# Design review: a nanobody against a Microbacterium helix-turn-helix regulator

The target was a helix-turn-helix transcriptional regulator from Microbacterium, possibly a single domain of the full protein.

Target sequence: MTDGTAQIADKTRGVAAEKRLSQETIAATLGISRQAVNARFTGKVPFTAPEILTLAEATDLPVSRFFPERAS

Starting nanobody: QVQLQESGGGLVQPGGSLRLSCAASGRTSSTNIMGWFRQAPGKGREFVASINWRDGSIDYTDSVKGRFTISRDNAKNTMYLQMNNLKPEDTATYYCARQALLTPRIRISRVNHWGQGTQVTVSS

Here is the predicted structure of the unmutated complex.
Amino acid sequence: MTDGTAQIADKTRGVAAEKRLSQETIAATLGISRQAVNARFTGKVPFTAPEILTLAEATDLPVSRFFPERAS
Amino acid sequence: QVQLQESGGGLVQPGGSLRLSCAASGRTSSTNIMGWFRQAPGKGREFVASINWRDGSIDYTDSVKGRFTISRDNAKNTMYLQMNNLKPEDTATYYCARQALLTPRIRISRVNHWGQGTQVTVSS
């Protein structure tokens, strides 16, 4: 598991909590199983770019909220 | 950005019919639910009808069942509301709504994009 995958998973779990989105709702929204959502939230499987774009739209947040800030 | 454009509103006598259209443009690939809401003067915006864009399942508020029919044309990214046997109580501004989250029912607090609204007036 890469740093980026884990960092995006952390950000996405934070967004889901903030917006009160269940894994079931996210699974339905993305068209994947709840098990597949859990694998993404734990960092075992990366979210795809289209999946992140969909979540950003659904939550009315900029895509950048799903990505770590680059360290200088 | 998604834009929603309603059309088809107007003035009609009781018992008459109108067909509303909602054309969606822009990034529409993440649309999971589209629906119609309406707002009468002095009232809140209320649910009328919705269609699950994924599987085609449809929901209506009780007061329009049997009179209104929601449908879609995927090739044109357009949703329709056929309104038959119109009553004075149907007078309202009708809003097209698009929701990216796939929830059991469209929820006003989760709608991502609204159209500008189209006026439907039913009076003798």

The site joined two stretches of the target: Lys19, Arg20, Leu21, Thr25, Ala28, Thr29 and Gly31 in one, and Glu57, Ala58, Thr59 and Asp60 in the other. Arg20, Leu21, Gly31 and Asp60 lay in loops, the rest in helices. Numbering is sequential along each chain and follows no antibody scheme. All structures and binding effects here were computed rather than measured, and are best read as informed guesses.

The starting nanobody made most of its contacts through CDR3, with some hydrogen bonds from CDR1 and CDR2. Each mutant was built on the current lead, the best design up to that point, and compared with it.

## The CDR3 contact face and its neighbours

R54S+R98Y+L102F+N112F against the starting design gave a large predicted advantage to the start. Binder Arg54 in CDR2 had hydrogen-bonded to the backbone of target Thr29. In CDR3, Arg98 had formed a salt bridge with target Glu57, Leu102 had rested on target Ala28, and Asn112 had hydrogen-bonded to target Glu57, Ala58 and Asp60. The mutant could not be placed reliably. Trading polar contacts for aromatic bulk was a plausible cause, though no single edit could be blamed.

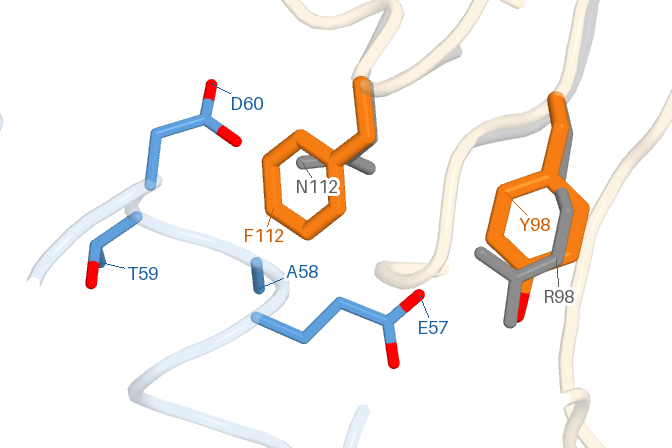
N112F and R98Y laid onto the earlier pose beside target Glu57, Ala58, Thr59 and Asp60, with old side chains gray, new ones orange and target residues blue. Only one of the repeated predictions is pictured each time, with dashes for its possible hydrogen bonds; only those that persist from model to model count as bonds in the text.

The verdict on L101E was greatly reduced predicted binding. Binder Leu101 in CDR3 had nestled against target Leu21 and Ala58, bridging the two stretches of the site. With glutamate there, no dependable pose emerged, probably because burying a charge against nonpolar side chains costs hydration and returns little.

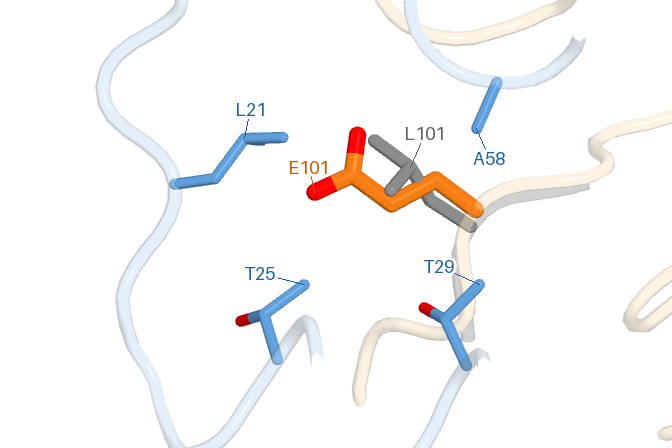
L101E laid onto the earlier pose, with target Leu21, Thr25, Thr29 and Ala58.

The mutant N32G+A100L+L101V+R110K was modelled as strongly destabilizing for binding. Binder Asn32 in CDR1 and Arg110 in CDR3 had hydrogen-bonded to the target backbone at Thr29 and Lys19, respectively, while binder Ala100 lay against target Glu57 and Ala58. The new pose was uncertain. Valine may have been too short to replace Leu101, but its effect was not isolated.

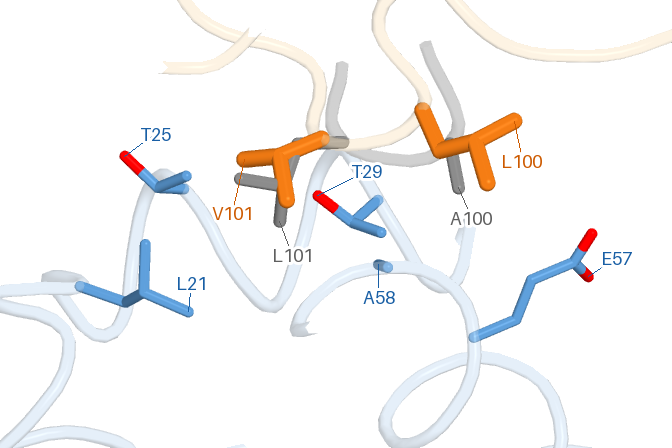
A100L and L101V with target Leu21, Thr25, Thr29, Glu57 and Ala58.

## The edge at target Lys19 to Leu21

S109D+R110Y against the current lead gave a large predicted advantage to the mutant, and both CDR3 edits were carried forward. Binder Tyr110 kept the hydrogen bond to the backbone of target Lys19 and added packing against target Leu21. Binder position 109 had no persistent contact before or after. Elsewhere, binder Leu102 gained packing on target Thr29, while hydrogen bonds were lost from binder Ser30 to target Glu57 and from binder Asn32 and Arg54 to target Thr29. Tyrosine plausibly suited this edge by offering both a polar group and a ring to cover leucine, although the two edits shared the credit.

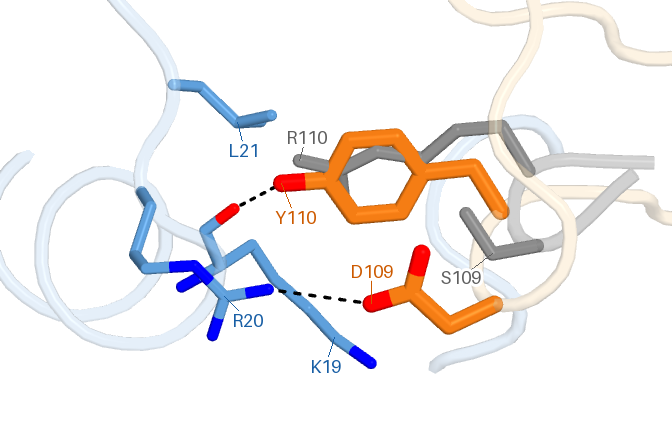
R110Y and S109D with target Lys19, Arg20 and Leu21.

## The helix at target Thr25 to Thr29 and its surroundings

The verdict on T31S+T103P was reduced predicted binding. Binder Thr31 in CDR1 had grazed target Thr29, whereas serine made no lasting contact. In CDR3, Pro103 sat against target Thr25 more fully than threonine had. That added contact brought no net benefit, perhaps because proline constrained the loop.

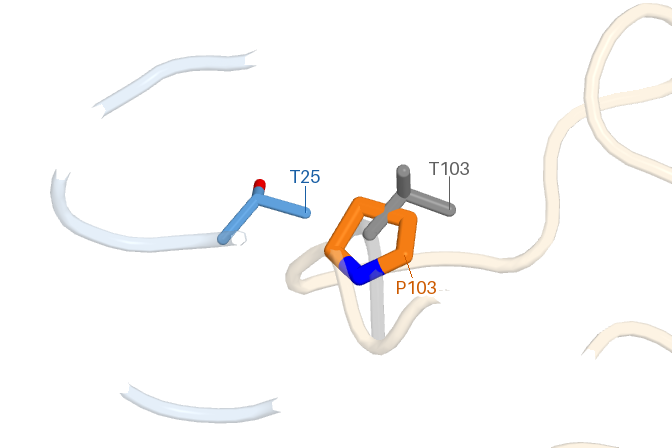
T103P beside target Thr25.

The single edit T103S was computed to be strongly destabilizing for binding. Both threonine and serine only brushed target Thr25, and binder Leu101 even gained packing on that residue. The contacts did not explain the loss.

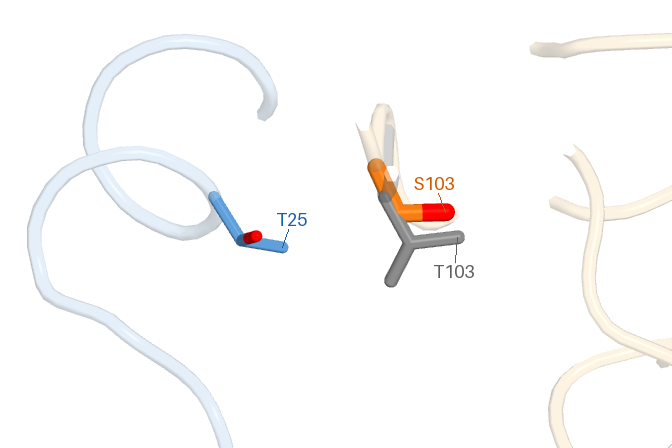
T103S beside target Thr25.

T31S+R54F+A100S+N112R against the current lead left the lead far ahead in predicted binding. In the lead, binder Thr31 skimmed target Thr29, binder Arg54 lay on target Ala28 and bonded to its backbone, and binder Ala100 touched target Ala58. Binder Asn112 hydrogen-bonded to target Ala58 and Asp60. The mutant had no trustworthy pose. Phenylalanine could not supply arginine's side-chain hydrogen bonds, and arginine may have been too long for position 112.

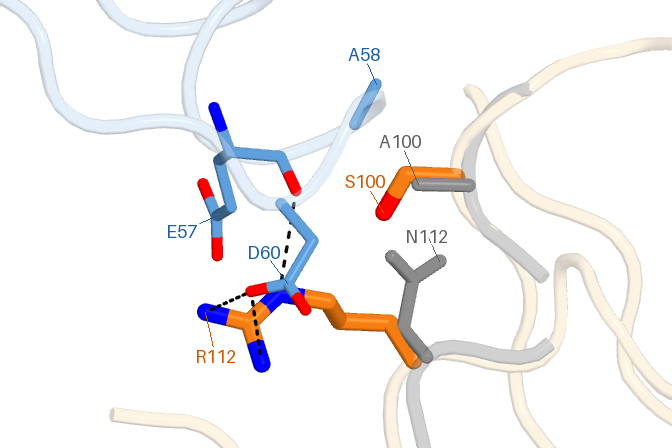
N112R and A100S with target Glu57, Ala58 and Asp60.

The verdict on R27T+R54K+L102I+T103Q was much weaker predicted binding. Binder Leu102 had covered target Ala28 and Thr29 while its backbone hydrogen-bonded to Thr29. Binder Arg54 and, lightly, Thr103 had met the same helix, whereas Arg27 in CDR1 had no regular partner. The mutant's placement was unresolved. Isoleucine branches close to the backbone and might have disturbed the bond from position 102, though the other edits could also have mattered.

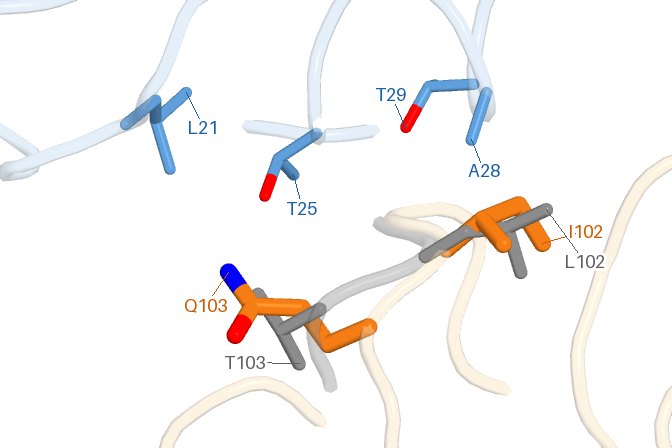
L102I and T103Q with target Leu21, Thr25, Ala28 and Thr29.

## The patch around target Leu21 and Ala58, and the binder's periphery

The mutant L101R+L102A+D109I+Y110N was predicted to destabilize binding severely. It adopted a different pose, in which binder positions 101, 102 and 110 all lost their hold on the target. Binder Ile109 instead settled against target Leu21, Thr29, Ala58 and Thr59, much of the surface the two leucines had covered. This suggested that the patch attracted nonpolar side chains even in another orientation.

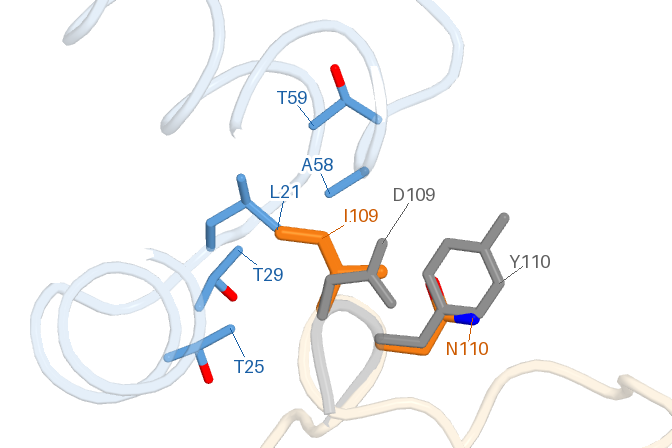
D109I and Y110N, with the old binder laid onto the new pose, beside target Leu21, Thr25, Thr29, Ala58 and Thr59.

D55S against the current lead gave the predicted advantage to the lead. Neither aspartate nor serine at this CDR2 position engaged the target consistently. Binder Leu102 lost its packing on target Thr29, so the effect may have been indirect.

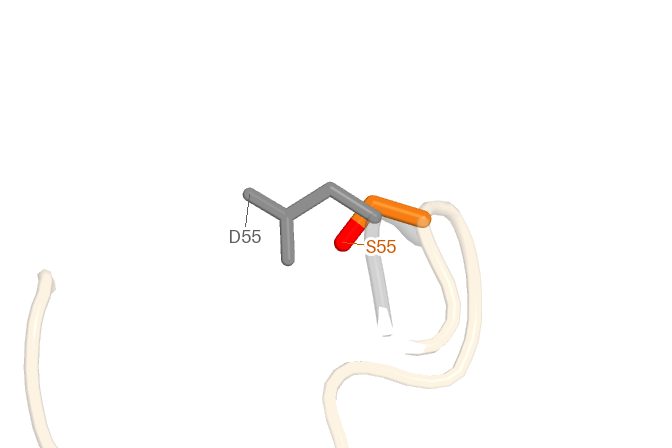
D55S, with no target residue close enough to be drawn.

The verdict on R54L+L101F+L102Q+Y110D was sharply reduced predicted binding. The replaced binder residues had together contacted target Lys19, Leu21, Ala28, Thr29, Ala58 and Thr59, and no reliable pose remained without them. Glutamine and aspartate probably made poor substitutes for the nonpolar surfaces of Leu102 and Tyr110, while phenylalanine may have fitted badly at position 101.

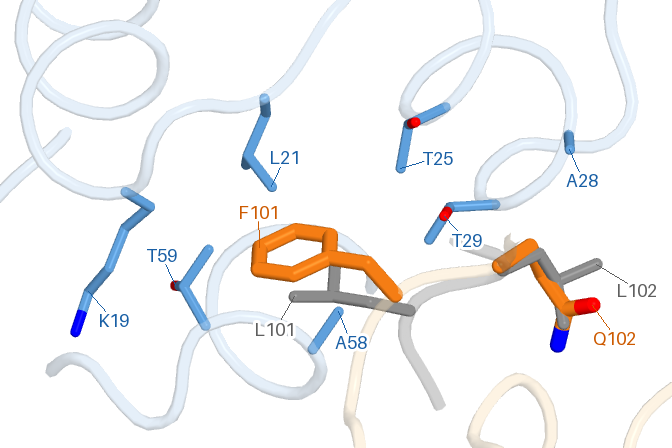
L101F and L102Q with target Lys19, Leu21, Thr25, Ala28, Thr29, Ala58 and Thr59.

The mutant T31A+L102S+Y110H+N112T was modelled as highly destabilizing for binding. Besides changing the marginal binder Thr31, it shortened the side chains that had covered target Ala28 and Thr29, leaned on target Leu21, and bonded to target Ala58 and Asp60. Its pose was doubtful, conceivably because several anchors lost reach together.

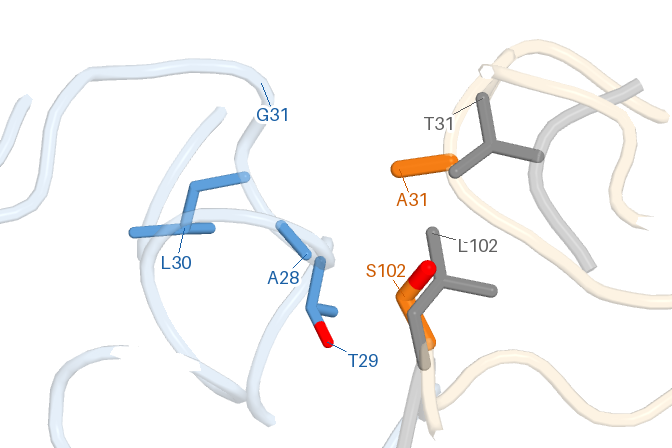
L102S and T31A with target Ala28, Thr29, Leu30 and Gly31.

D55S+A100L+T103S+R107Q against the current lead gave the predicted advantage to the mutant, which became the lead with all four edits. Binder Leu100 spanned target Glu57 and Ala58, where alanine had reached only Ala58. Binder positions 55 and 107, the latter in CDR3, remained without stable contacts, and Ser103 only grazed target Thr25. Binder Leu102 lost its packing on target Thr29.

D55S and T103S had each been unfavorable alone, so A100L, R107Q or the combination presumably compensated. Leucine's longer reach was the visible candidate, and its earlier failure alongside L101V may have reflected the accompanying edits.

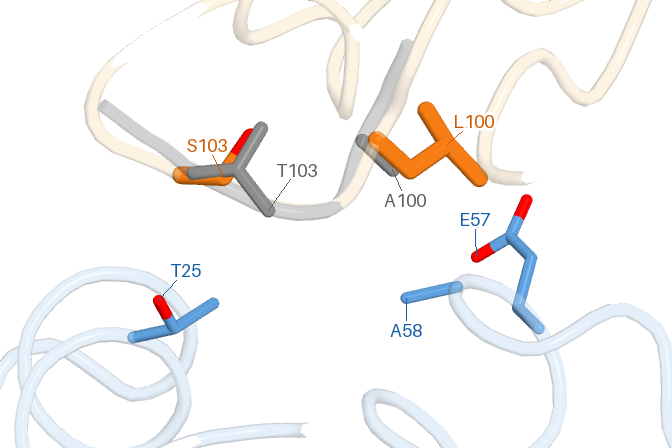
A100L and T103S with target Thr25, Glu57 and Ala58.

## CDR1 and the CDR3 leucines

The verdict on N32Q+L102F was a steep fall in predicted binding. Binder Gln32 brushed target Ala28 as well as Thr29, and binder Phe102 preserved leucine's packing on Ala28 and backbone bond to Thr29. However, binder Tyr110 lost its hydrogen bonds to the target backbone at Lys19 and Arg20. Extra bulk on one side of the interface may have displaced the other.

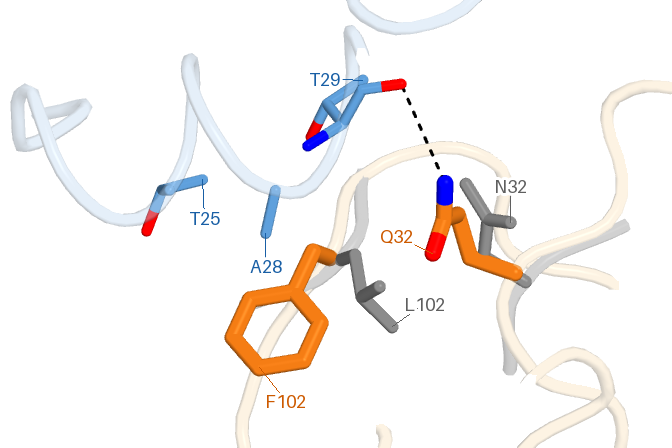
L102F and N32Q with target Thr25, Ala28 and Thr29.

The single edit L101F was computed to destabilize binding greatly. In the current lead, binder Leu101 fitted among target Leu21, Thr25 and Ala58, but phenylalanine yielded no convincing pose. Hydrophobicity alone seemed insufficient here, and the rigid ring was probably the wrong size or shape.

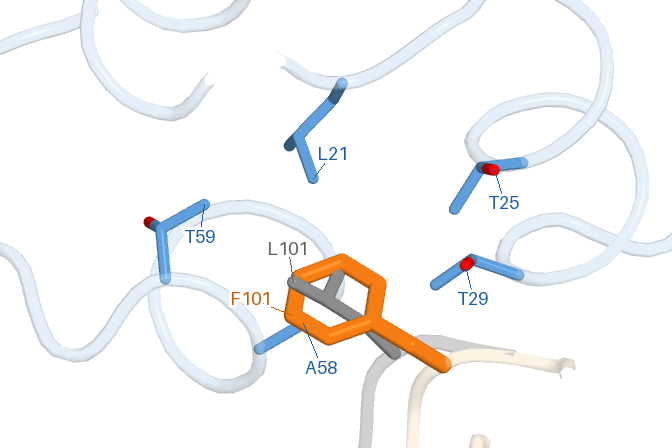
L101F with target Leu21, Thr25, Thr29, Ala58 and Thr59.

S30G+L101P+S103N+N112S against the current lead gave the lead a wide predicted advantage. Binder Ser30 and Ser103 had made only glancing contacts, with target Glu57 and Thr25. The mutant could not be positioned with confidence. Likelier causes were the loss of Leu101's packing and the shortening of Asn112, which had bonded to the target backbone at Glu57 and Ala58.

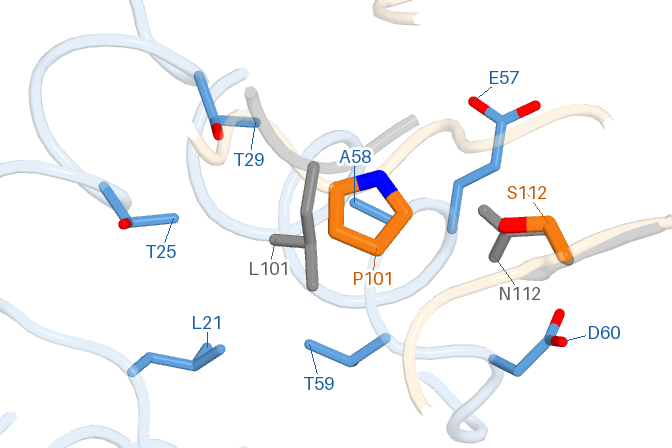
L101P and N112S laid onto the earlier pose, with target Leu21, Thr25, Thr29, Glu57, Ala58, Thr59 and Asp60.

The verdict on T31N was improved predicted binding, and the edit was carried forward. This CDR1 position had no sustained target contact as either threonine or asparagine, but binder Leu102 regained its packing on target Thr29. An indirect adjustment of the loops was a possible explanation.

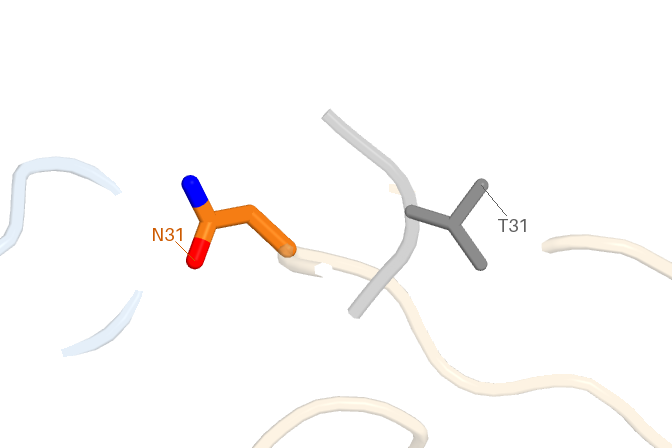
T31N, with the old binder laid onto the new pose and no target residue near enough to draw.

The mutant L101F+D109L was predicted to be strongly destabilizing for binding. Binder Phe101 kept leucine's contacts with target Leu21, Ala58 and Thr59 and added target Thr25 and Thr29. Binder Asp109 had by then formed a salt bridge with target Arg20, whereas Leu109 found no partner. The lost charge pair may have contributed, and the result for L101F alone suggested that the ring's wider contact reflected crowding.

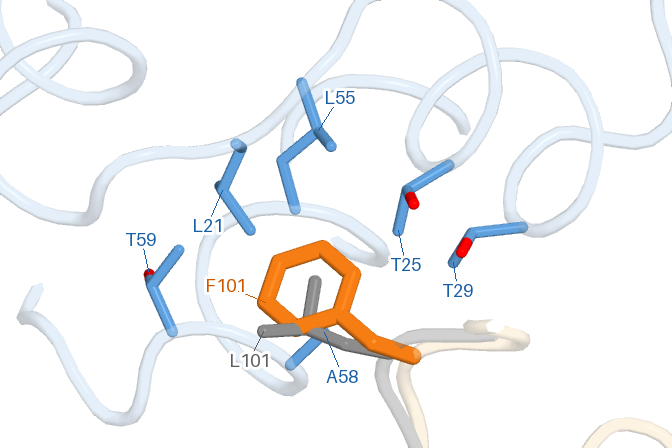
L101F with target Leu21, Thr25, Thr29, Leu55, Ala58 and Thr59.

S55G+L100K+L102P+S103T against the current lead gave a large predicted advantage to the lead. Binder Lys100 retained packing on target Glu57 and Ala58, adding a hydrogen bond to the Glu57 backbone and salt bridges with Glu57 and Asp60. Binder Pro102 lay against target Thr25, Ala28 and Thr29 but lost the backbone bond to Thr29, consistent with proline's lack of an amide hydrogen. Binder Asn112 also lost its bond to target Glu57, while contacts at binder positions 55 and 103 were unchanged. The new charge pairs may have been worth less than the hydrogen bonds given up.

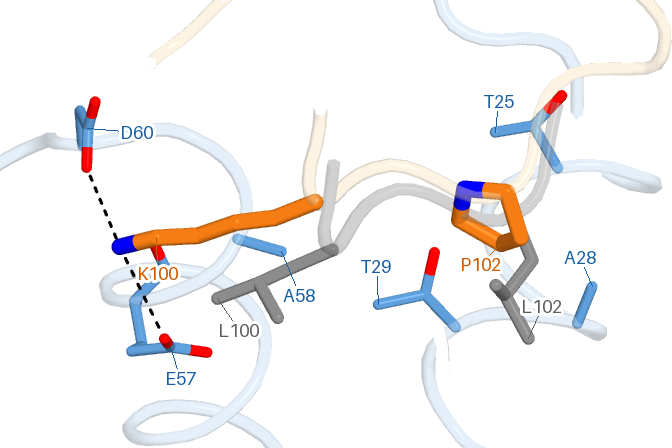
L100K and L102P with target Thr25, Ala28, Thr29, Glu57, Ala58 and Asp60.

## The interface as a whole

The best design carried T31N+D55S+A100L+T103S+R107Q+S109D+R110Y. It was predicted to bind far better than the start, and its interface was modelled with confidence.

Final nanobody: QVQLQESGGGLVQPGGSLRLSCAASGRTSSNNIMGWFRQAPGKGREFVASINWRSGSIDYTDSVKGRFTISRDNAKNTMYLQMNNLKPEDTATYYCARQLLLSPRIQIDYVNHWGQGTQVTVSS

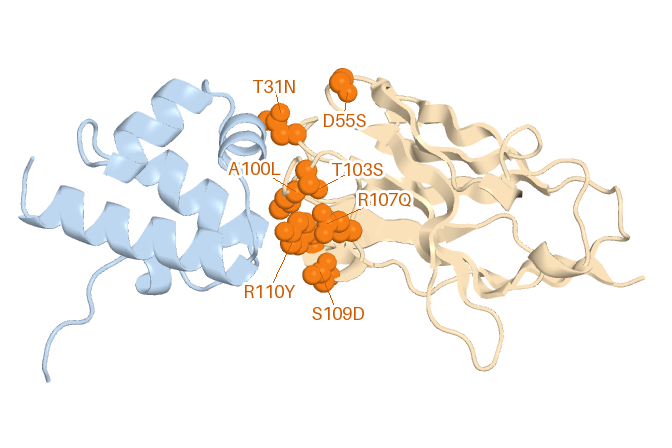
The whole final complex, with the target pale blue, the binder pale orange and side chains that differ from the start shown as orange spheres.

The predictions favored an aliphatic CDR3 centre: Leu100 on target Glu57 and Ala58, Leu101 among target Leu21, Ala58 and Thr59, and Leu102 on target Ala28 and Thr29, its backbone free to bond to Thr29. Around it they favored side chains that hydrogen-bonded to the target backbone, namely Tyr110 at Lys19 and Arg20, where it also covered Leu21, and the compact Asn112 at Glu57 and Ala58. Salt bridges from binder Asp109 to target Arg20 and from binder Arg27 to target Glu57 completed the interface, though neither was tested alone.

The clearest things to avoid were a negative charge or an aromatic ring at binder position 101. Every mutant that replaced Leu102, Tyr110 or Asn112 also fared far worse, always in combination with other edits. Peripheral positions such as 31, 55 and 103 mattered in ways their contacts did not reveal. Overall, the predictions favored preserving the leucine-sized fit and the backbone hydrogen bonds over adding bulk or charge to gain contacts.